The target is an aminoglycoside phosphotransferase from Streptomyces: MRTSPDLAPPAKYAVSGARTQRELLWSISDAQWNLLGYEHLEGRSADYTPHSPDLPLVTEALTTLSGVKAPAGIELKEIGQRLDTYLNTPEDAGLLHGDALLHTDWHPDNVLLGDRTARVVDWAWPTRGAAWIDTAYWVIWLVAAGHEPDDAELWAAKIPGWSTTTPRALEVFATAQARLWAEIADEAPDATWMRDLADAARRWSAHRQTE

The starting design is a minibinder of 94 residues: MTRLKPTMTRLDEDTIRLTFPNGDELIVTIKPGKDPTVTLIISDDNGGLVVKAEILRSMNSKTLEDVLWVKLRVSLVNEDGDILEQIIIRVDKL

Predicted structure:
Amino acid sequence: MRTSPDLAPPAKYAVSGARTQRELLWSISDAQWNLLGYEHLEGRSADYTPHSPDLPLVTEALTTLSGVKAPAGIELKEIGQRLDTYLNTPEDAGLLHGDALLHTDWHPDNVLLGDRTARVVDWAWPTRGAAWIDTAYWVIWLVAAGHEPDDAELWAAKIPGWSTTTPRALEVFATAQARLWAEIADEAPDATWMRDLADAARRWSAHRQTE
Amino acid sequence: MTRLKPTMTRLDEDTIRLTFPNGDELIVTIKPGKDPTVTLIISDDNGGLVVKAEILRSMNSKTLEDVLWVKLRVSLVNEDGDILEQIIIRVDKL
């Protein structure tokens, strides 16, 4: 299932109490366009490259977020809904099920480094699912930043929810992501970062298939 | 009140103009499968303040998203190059 970013003010307010979110300053919309103005937050983008001193701080942010349940009274898409066309069968969605609040967009520009802290921002696609899934998204970004898949998973293993994964659940998620990003890259041939992420997702999927 | 809330005018199917309070304009074009473009038009009467924009990220594939978008960092800058105000603008083409 294709997904839209959740741009409505209620979704922004619903997740702000759980993690850092940019304050919405104004919105402008018509039938064809939607514009949202957000506060600028201080901090540099996270550096996901191997040996970066930022990596432990990102694990702390992921650890904290992995303990957050999806808020009551907020309509969130399920991870299985977001990935449904990339799963082999509908039953595979059950392997991804859970009640965690997921950010799902771990692009390093969404992780701001401040004074010995990392803050995840820009909750465009908040999602409900298994608590390890944001960490699995991060694995793909680590591979894109130059980690070997094994090394990226060593970082993932530092986050408590990772121990609840199974080889099958990880294979299902990794393969769905590889299919998703391959389709994105095919449709946006000029977008280098999308191609780089598609290559990373493919490499991680291949890695999981040999485990 | 931010000095970086524009008014929006549609120029064509893929293009909008954002006019800021100081008179400067950003022309934003979003097309499927193409990198977005943002062009600055500086007003003759901007009072010595300039709007600047840089593209941070974009989504130009409709297969995996319902919405094409660009994320901009937009700044108000004085004659000395000091940044007086900064915001993030998400521009979505529905």

The site has three parts. Target strands offer an edge for backbone pairing and a hydrophobic surface around Trp26, Ile28, Trp33 and Leu35. A polar region includes Asp105, Asn110 and Asp122. Trp125 and helical residues such as Ile184, Glu187 and Met194 form a mixed surface.

Every structure and outcome here is predicted, and none rests on a binding measurement. Each variant mutates the template, meaning the best binder so far, and is compared with it.

Q: What happens when the binder's threonine 63 is mutated to serine?

A: Affinity is expected to stay about the same. This loop residue touches the target's Arg2, Glu183 and Glu187. Serine lacks threonine's methyl group but retains a hydroxyl, and it still hydrogen bonds to Glu187. It loses backbone bonds to the target's Arg2 and Glu187 and gains one to Met1. The starting design remains the template.

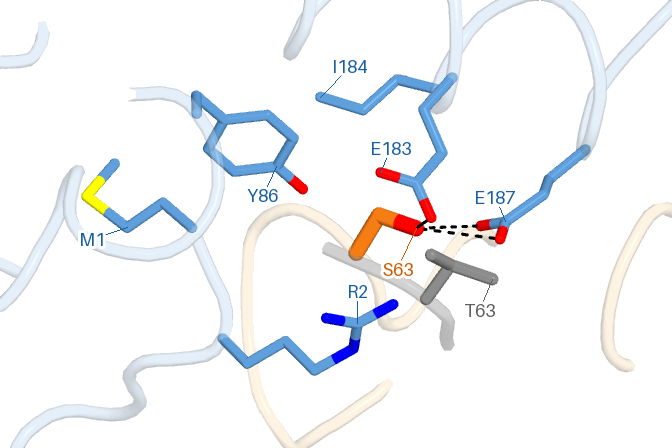
Threonine 63 to serine, with the old side chain gray, the new one orange and target residues, including Arg2, Glu183 and Glu187, blue. Here and below, any dashes link polar atoms that lie close in one sampled model; only those that persist from model to model count as bonds in the text.

Q: What does mutating leucine 4 to serine do?

A: It is predicted to make little difference to binding. Either side chain only grazes the target's Trp26, so this loop position probably has little hydrophobic contact to lose. The mutation is not kept.

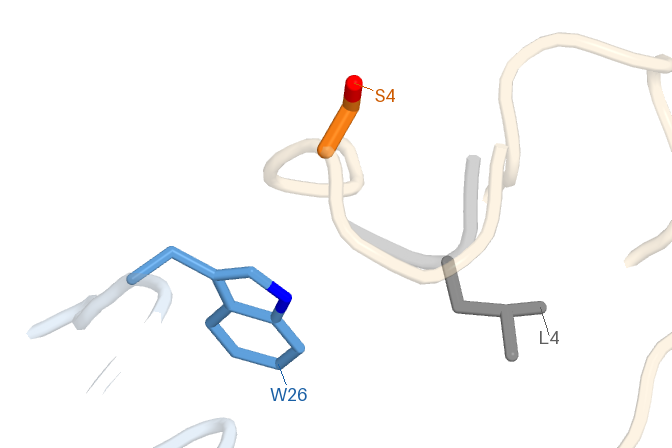
Leucine 4 to serine near the target's Trp26, with the old binder laid onto the new pose.

Q: How about glutamine 86 to arginine together with arginine 90 to lysine?

A: This pair is expected to enhance affinity, and the variant becomes the template. Both residues lie in the binder's seventh strand, which runs along the target's strand edge. Their contacts hardly change: position 86 still rests against the target's His40, and position 90 keeps its backbone hydrogen bond to Leu36.

Elsewhere, the binder's Met59 gains contact with the target's Trp125 and Trp193, while binder residues Asp66 and Val67 lose contacts near the target's amino terminus. Methionine fits well against aromatic rings, which may contribute, but neither mutation can be credited alone.

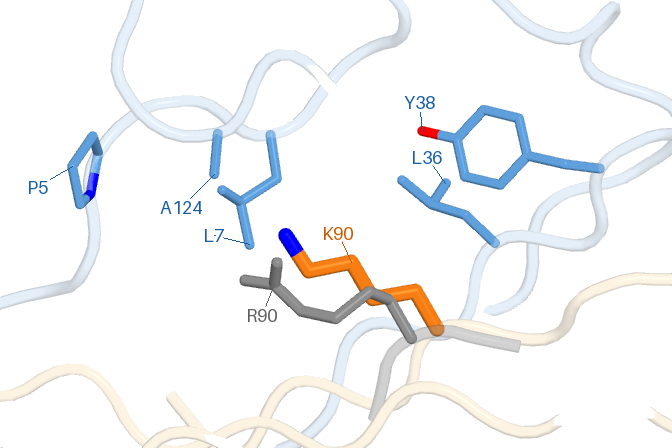
Arginine 90 to lysine, with target residues including Leu36 and Tyr38.

Q: What follows from threonine 15 to valine and arginine 73 to glutamine?

A: Binding is predicted to be severely impaired, so the template stands. Position 15, in the second strand, still only brushes the target's Trp33, and position 73, in the sixth, still meets its His40. However, the binder shifts, losing the salt bridge from its Arg57 to the target's Asp105 and the hydrogen bond from its Ser61 to the target's Glu187. Those losses may explain the damage, though the local contacts do not show which mutation causes the shift.

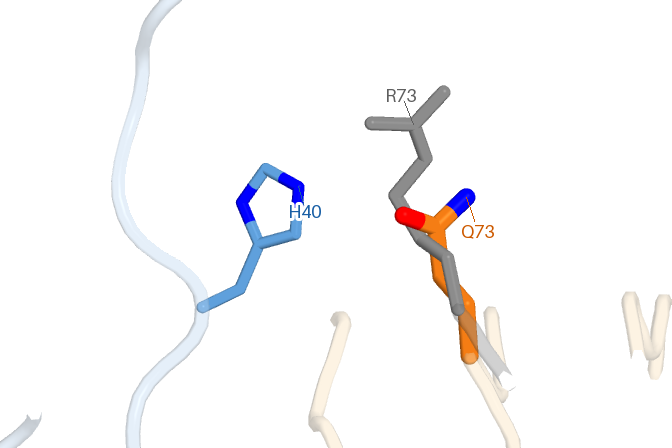
Arginine 73 to glutamine beside the target's His40.

Q: What is the effect of aspartate 66 to glycine with lysine 90 to tyrosine?

A: Together they are expected neither to help nor to hurt. Tyr90 keeps the strand pairing, lies against the target's Tyr38 and hydrogen bonds to its Asp122. In the loop, Gly66 gives up contact with the target's Arg2, and the binder's Leu64 parts from the target's Trp125 and Ile184. Gains and losses may cancel, and neither mutation is carried forward.

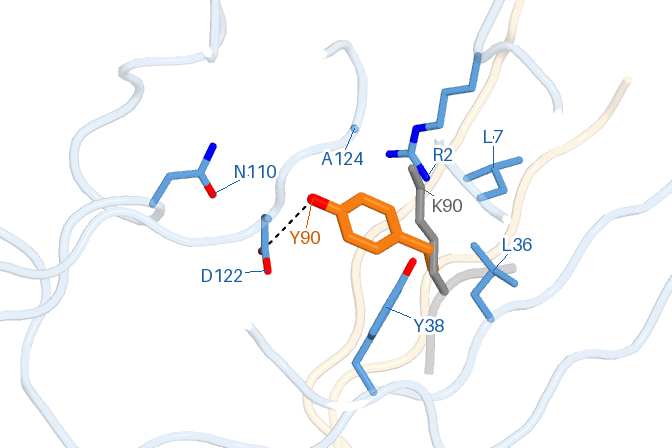
Lysine 90 to tyrosine among target residues including Leu36, Tyr38 and Asp122.

Q: And lysine 90 to arginine with aspartate 92 to glutamate?

A: Predicted affinity is essentially unchanged, and the template stays. Both strand positions keep their backbone bonds to the target. The longer Glu92 adds a hydrogen bond to the target's Asn34, while Arg90 touches its Leu36 but brings a positive charge near its Lys12. Backbone pairing can survive many side-chain swaps, which may explain the tolerance.

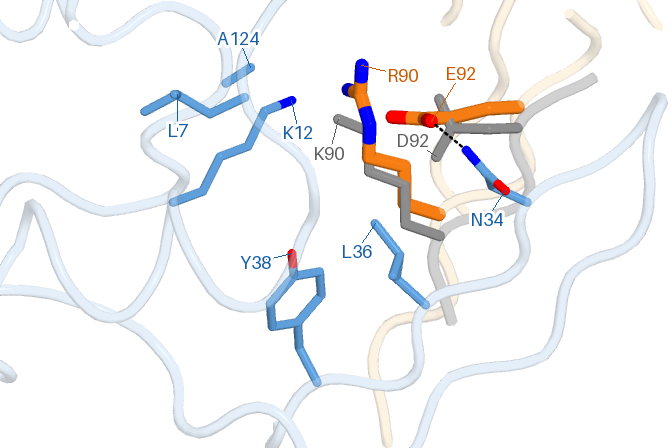
Lysine 90 to arginine and aspartate 92 to glutamate, with target residues including Lys12, Asn34 and Leu36.

Q: How does threonine 63 to serine fare in the current template?

A: Here it is expected to reduce affinity, and it is dropped. In this template Thr63 also touches the target's Ile184. Serine retains a hydrogen bond to the target's Glu187 but loses the backbone bond to it, along with the Ile184 contact. The binder's Met59 and Leu64 also lose tryptophan contacts. The methyl group may matter more now that it has a hydrophobic neighbour, which would explain why the same mutation is neutral in the starting design.

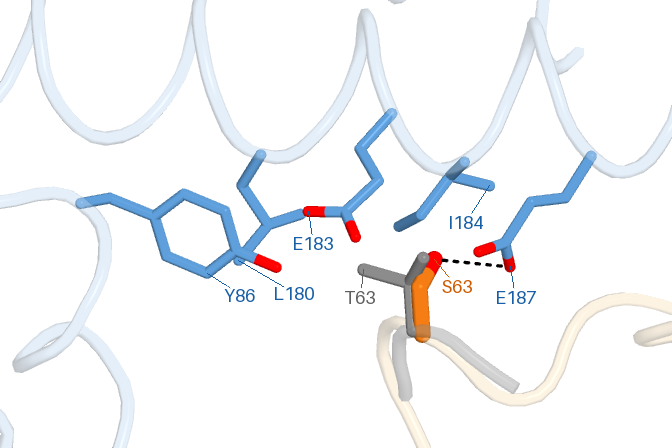
Threonine 63 to serine, with target residues including Glu183, Ile184 and Glu187.

Q: What comes of glutamate 65 to lysine and leucine 94 to methionine?

A: The combination is expected to hurt and is not kept. In the template, loop residue Glu65 forms salt bridges with the target's Lys77 and Arg82. Lysine reverses the charge and loses both. At the binder's tip, Met94 meets the target's Gln32, Trp33 and Asn34 just as leucine does. The charge reversal is thus the likelier cause, although it is not tested alone.

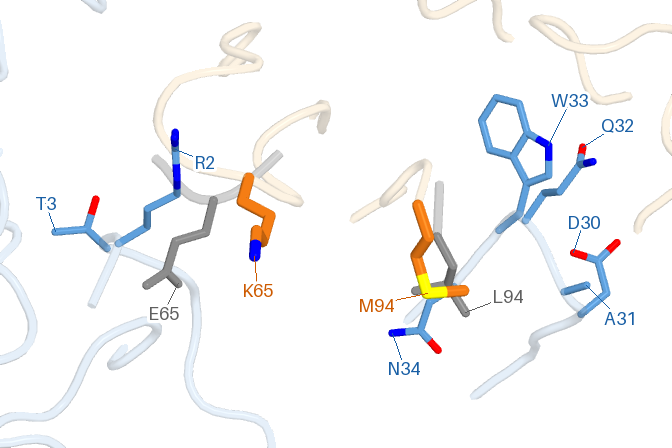
Leucine 94 to methionine and glutamate 65 to lysine, with target residues including Arg2, Gln32, Trp33 and Asn34.

Q: What about isoleucine 89 to lysine plus lysine 93 to tyrosine?

A: These mutations are predicted to impair binding, leaving the template as it is. The two seventh-strand positions keep their target partners, Trp26 and Trp33 respectively, but the pose moves and the binder's Leu94 loses touch with Trp33. A charged lysine may suit the Trp26 ring less well than isoleucine does, though the bulky tyrosine could also be responsible.

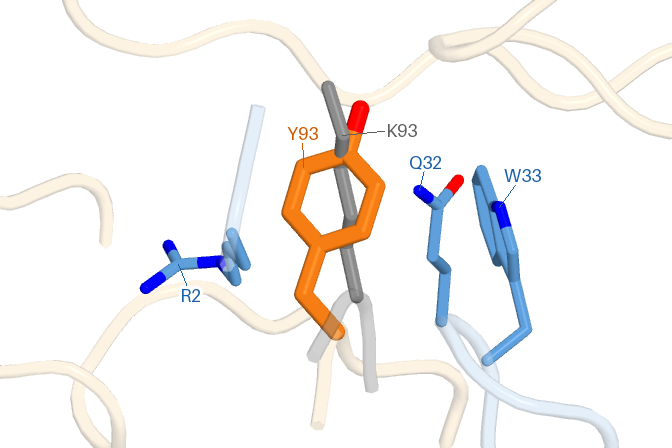
Lysine 93 to tyrosine near the target's Arg2, Gln32 and Trp33, with the old binder laid onto the new pose.

Q: What does isoleucine 87 to valine do?

A: No clear change in affinity is expected. The shorter strand residue leaves the target's Leu25 and Trp26 and touches its Gly37 instead, while the binder's Ile88 gains contact with the target's Tyr38. Valine is also hydrophobic and well suited to strands, which probably makes it an adequate substitute. The template keeps isoleucine.

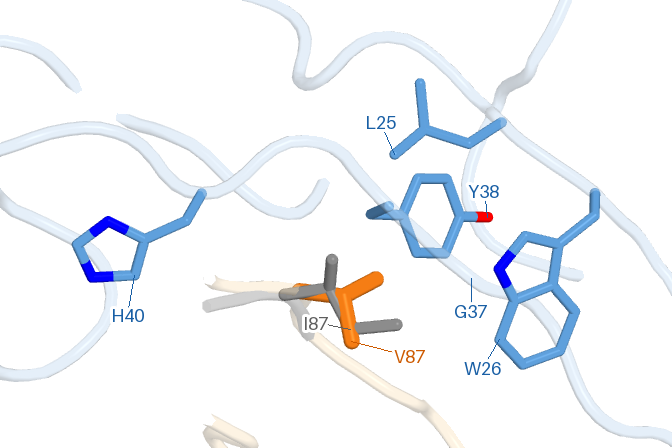
Isoleucine 87 to valine, with target residues including Leu25, Trp26 and Gly37.

Q: How does a variant with lysine 71 to leucine and lysine 93 to arginine compare?

A: Reduced affinity is expected, so it is set aside. Lys71, in the binder's sixth strand, hydrogen bonds to the target's Asn110 and forms a salt bridge with its Asp122. Leucine's side chain can do neither. Arg93 lies against the target's Trp33 as lysine does, so the loss more plausibly comes from position 71.

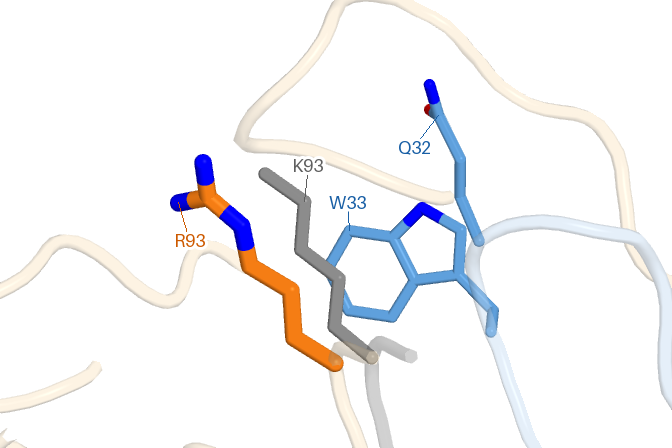
Lysine 93 to arginine beside the target's Gln32 and Trp33.

Q: What happens with valine 91 to tryptophan?

A: This mutation is expected to hurt badly and is discarded. Both side chains reach from the seventh strand to the target's Trp33 and Leu35, and the binder's Asp92 merely stops resting against the target's Asn34. These contacts do not account for so large an effect. One possibility is that the indole ring is too big for a space that valine already fills.

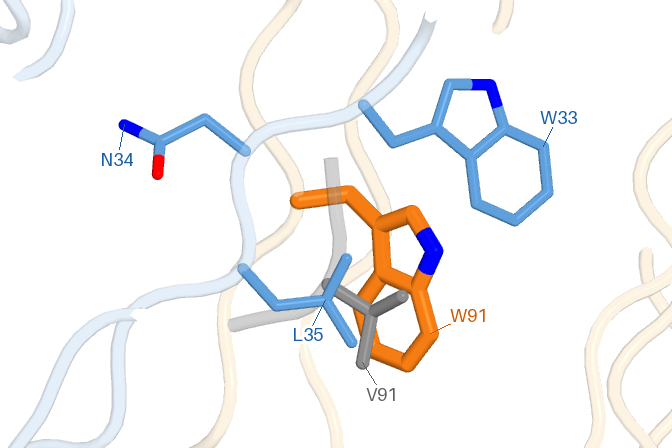
Valine 91 to tryptophan, with the target's Trp33, Asn34 and Leu35.

Q: And lysine 5 to methionine?

A: Binding is predicted to remain much as it is. Either loop residue lies along the target's Trp26 and Ile28. This suggests that the contact uses lysine's hydrocarbon stem, which methionine can mimic, and has little need of its charge. The template is unchanged.

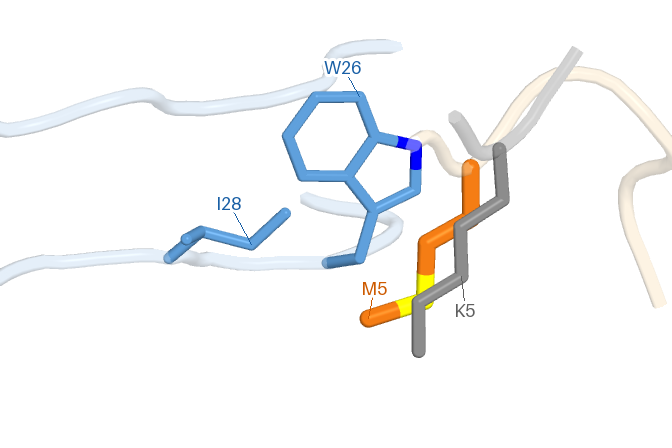
Lysine 5 to methionine beside the target's Trp26 and Ile28.

Q: What is the effect of leucine 56 to histidine?

A: It is predicted to impair binding greatly, and leucine stays. Leu56, in the fifth strand, scarcely reaches the target's Asp109, and histidine makes no lasting contact. Yet the pose shifts, and the binder's Arg57 loses the target's Asp105 and His107. Like charges also approach, with the binder's Glu54 near the target's Asp109 and the binder's Arg73 near the target's Arg22. Leucine may support the fold that positions its neighbours, a job for which the more polar histidine is less suited.

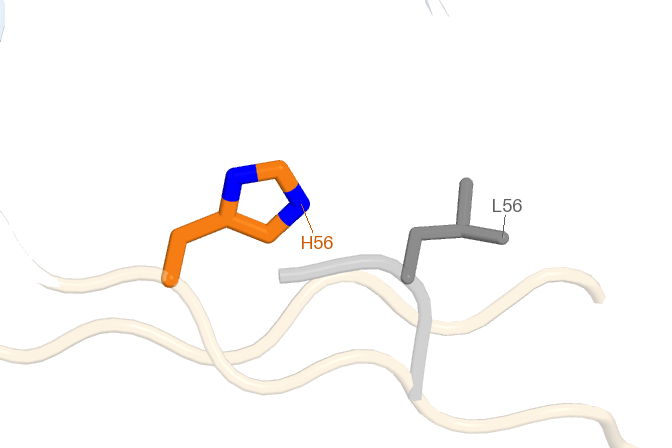
Leucine 56 to histidine, with the old binder laid onto the new pose and no target residue close enough to draw.

Q: What does lysine 71 to glutamate do?

A: Affinity is expected to fall sharply, so the mutation is not adopted. The bonds to the target's Asn110 and Asp122 disappear, and a negative charge now sits beside that aspartate. New salt bridges, from Glu71 to the target's Arg22 and from the binder's Arg57 to Asp122, apparently fail to compensate. Along with the leucine variant, this suggests that removing the positive charge is costly and reversing it costlier.

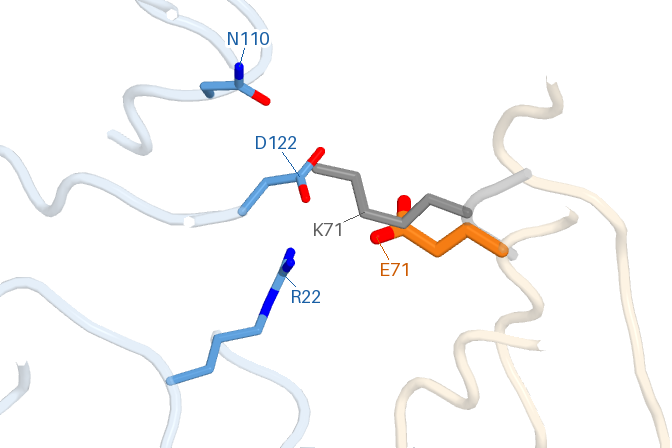
Lysine 71 to glutamate, with the target's Arg22, Asn110 and Asp122.

Q: How about glutamate 65 to aspartate?

A: The mutation is predicted to improve binding, and this variant becomes the template. Aspartate keeps both salt bridges to the target's Lys77 and Arg82 and adds contact with its Trp125. The binder's Arg57 and Met59 also gain contacts with the target's Trp193 and Trp181, respectively. A shorter side chain with the same charge may seat the loop more snugly, outweighing the approach of the binder's Asp35 to the target's Asp190.

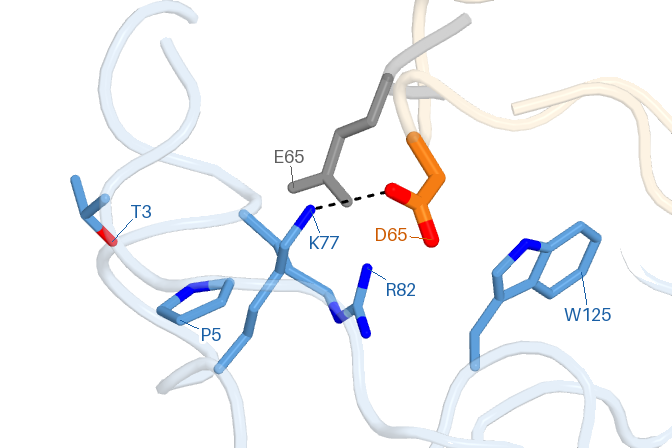
Glutamate 65 to aspartate, with target residues including Lys77, Arg82 and Trp125.

The best design overall carries glutamate 65 to aspartate, glutamine 86 to arginine and arginine 90 to lysine. Together they are expected to enhance affinity greatly over the start, and the interface is predicted with confidence.

Its sequence is: MTRLKPTMTRLDEDTIRLTFPNGDELIVTIKPGKDPTVTLIISDDNGGLVVKAEILRSMNSKTLDDVLWVKLRVSLVNEDGDILERIIIKVDKL

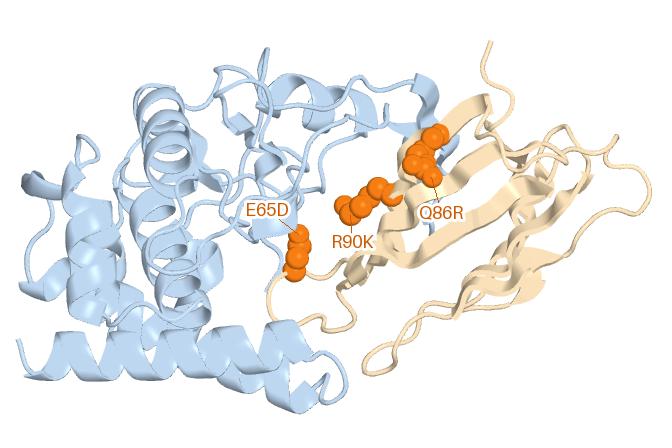
The final complex, with the target pale blue, the binder pale orange and the side chains that differ from the start as orange spheres.

For this target, the predictions favor a binder that pairs with the exposed strand edge, here through backbone bonds from binder positions 88, 90, 92 and 94 to the target's Tyr38, Leu36, Asn34 and Gln32. Beside that seam, moderately sized hydrophobic residues, including the binder's Met8, Ile16, Ile89 and Val91, cover the target's Trp26, Trp33 and Leu35. Binder positions 4, 5 and 87 tolerate the substitutions tried, and 90 also appears flexible.

The predictions also favor matched charges: the binder's Lys71 at the target's Asp122, its Arg57 at Asp105, and an acid at position 65, preferably aspartate, facing the target's Lys77 and Arg82. Toward the helices, the binder's Met59 sits among tryptophans, while the hydroxyl-bearing Ser61 and Thr63 bond to the target's Glu187, with threonine the safer choice at 63.

They argue against reversing the charge at 71 and probably at 65, placing tryptophan at 91, and the paired mutations at 15 and 73 or at 89 and 93 that shift the pose. They also favor keeping leucine at 56, even though it hardly meets the target.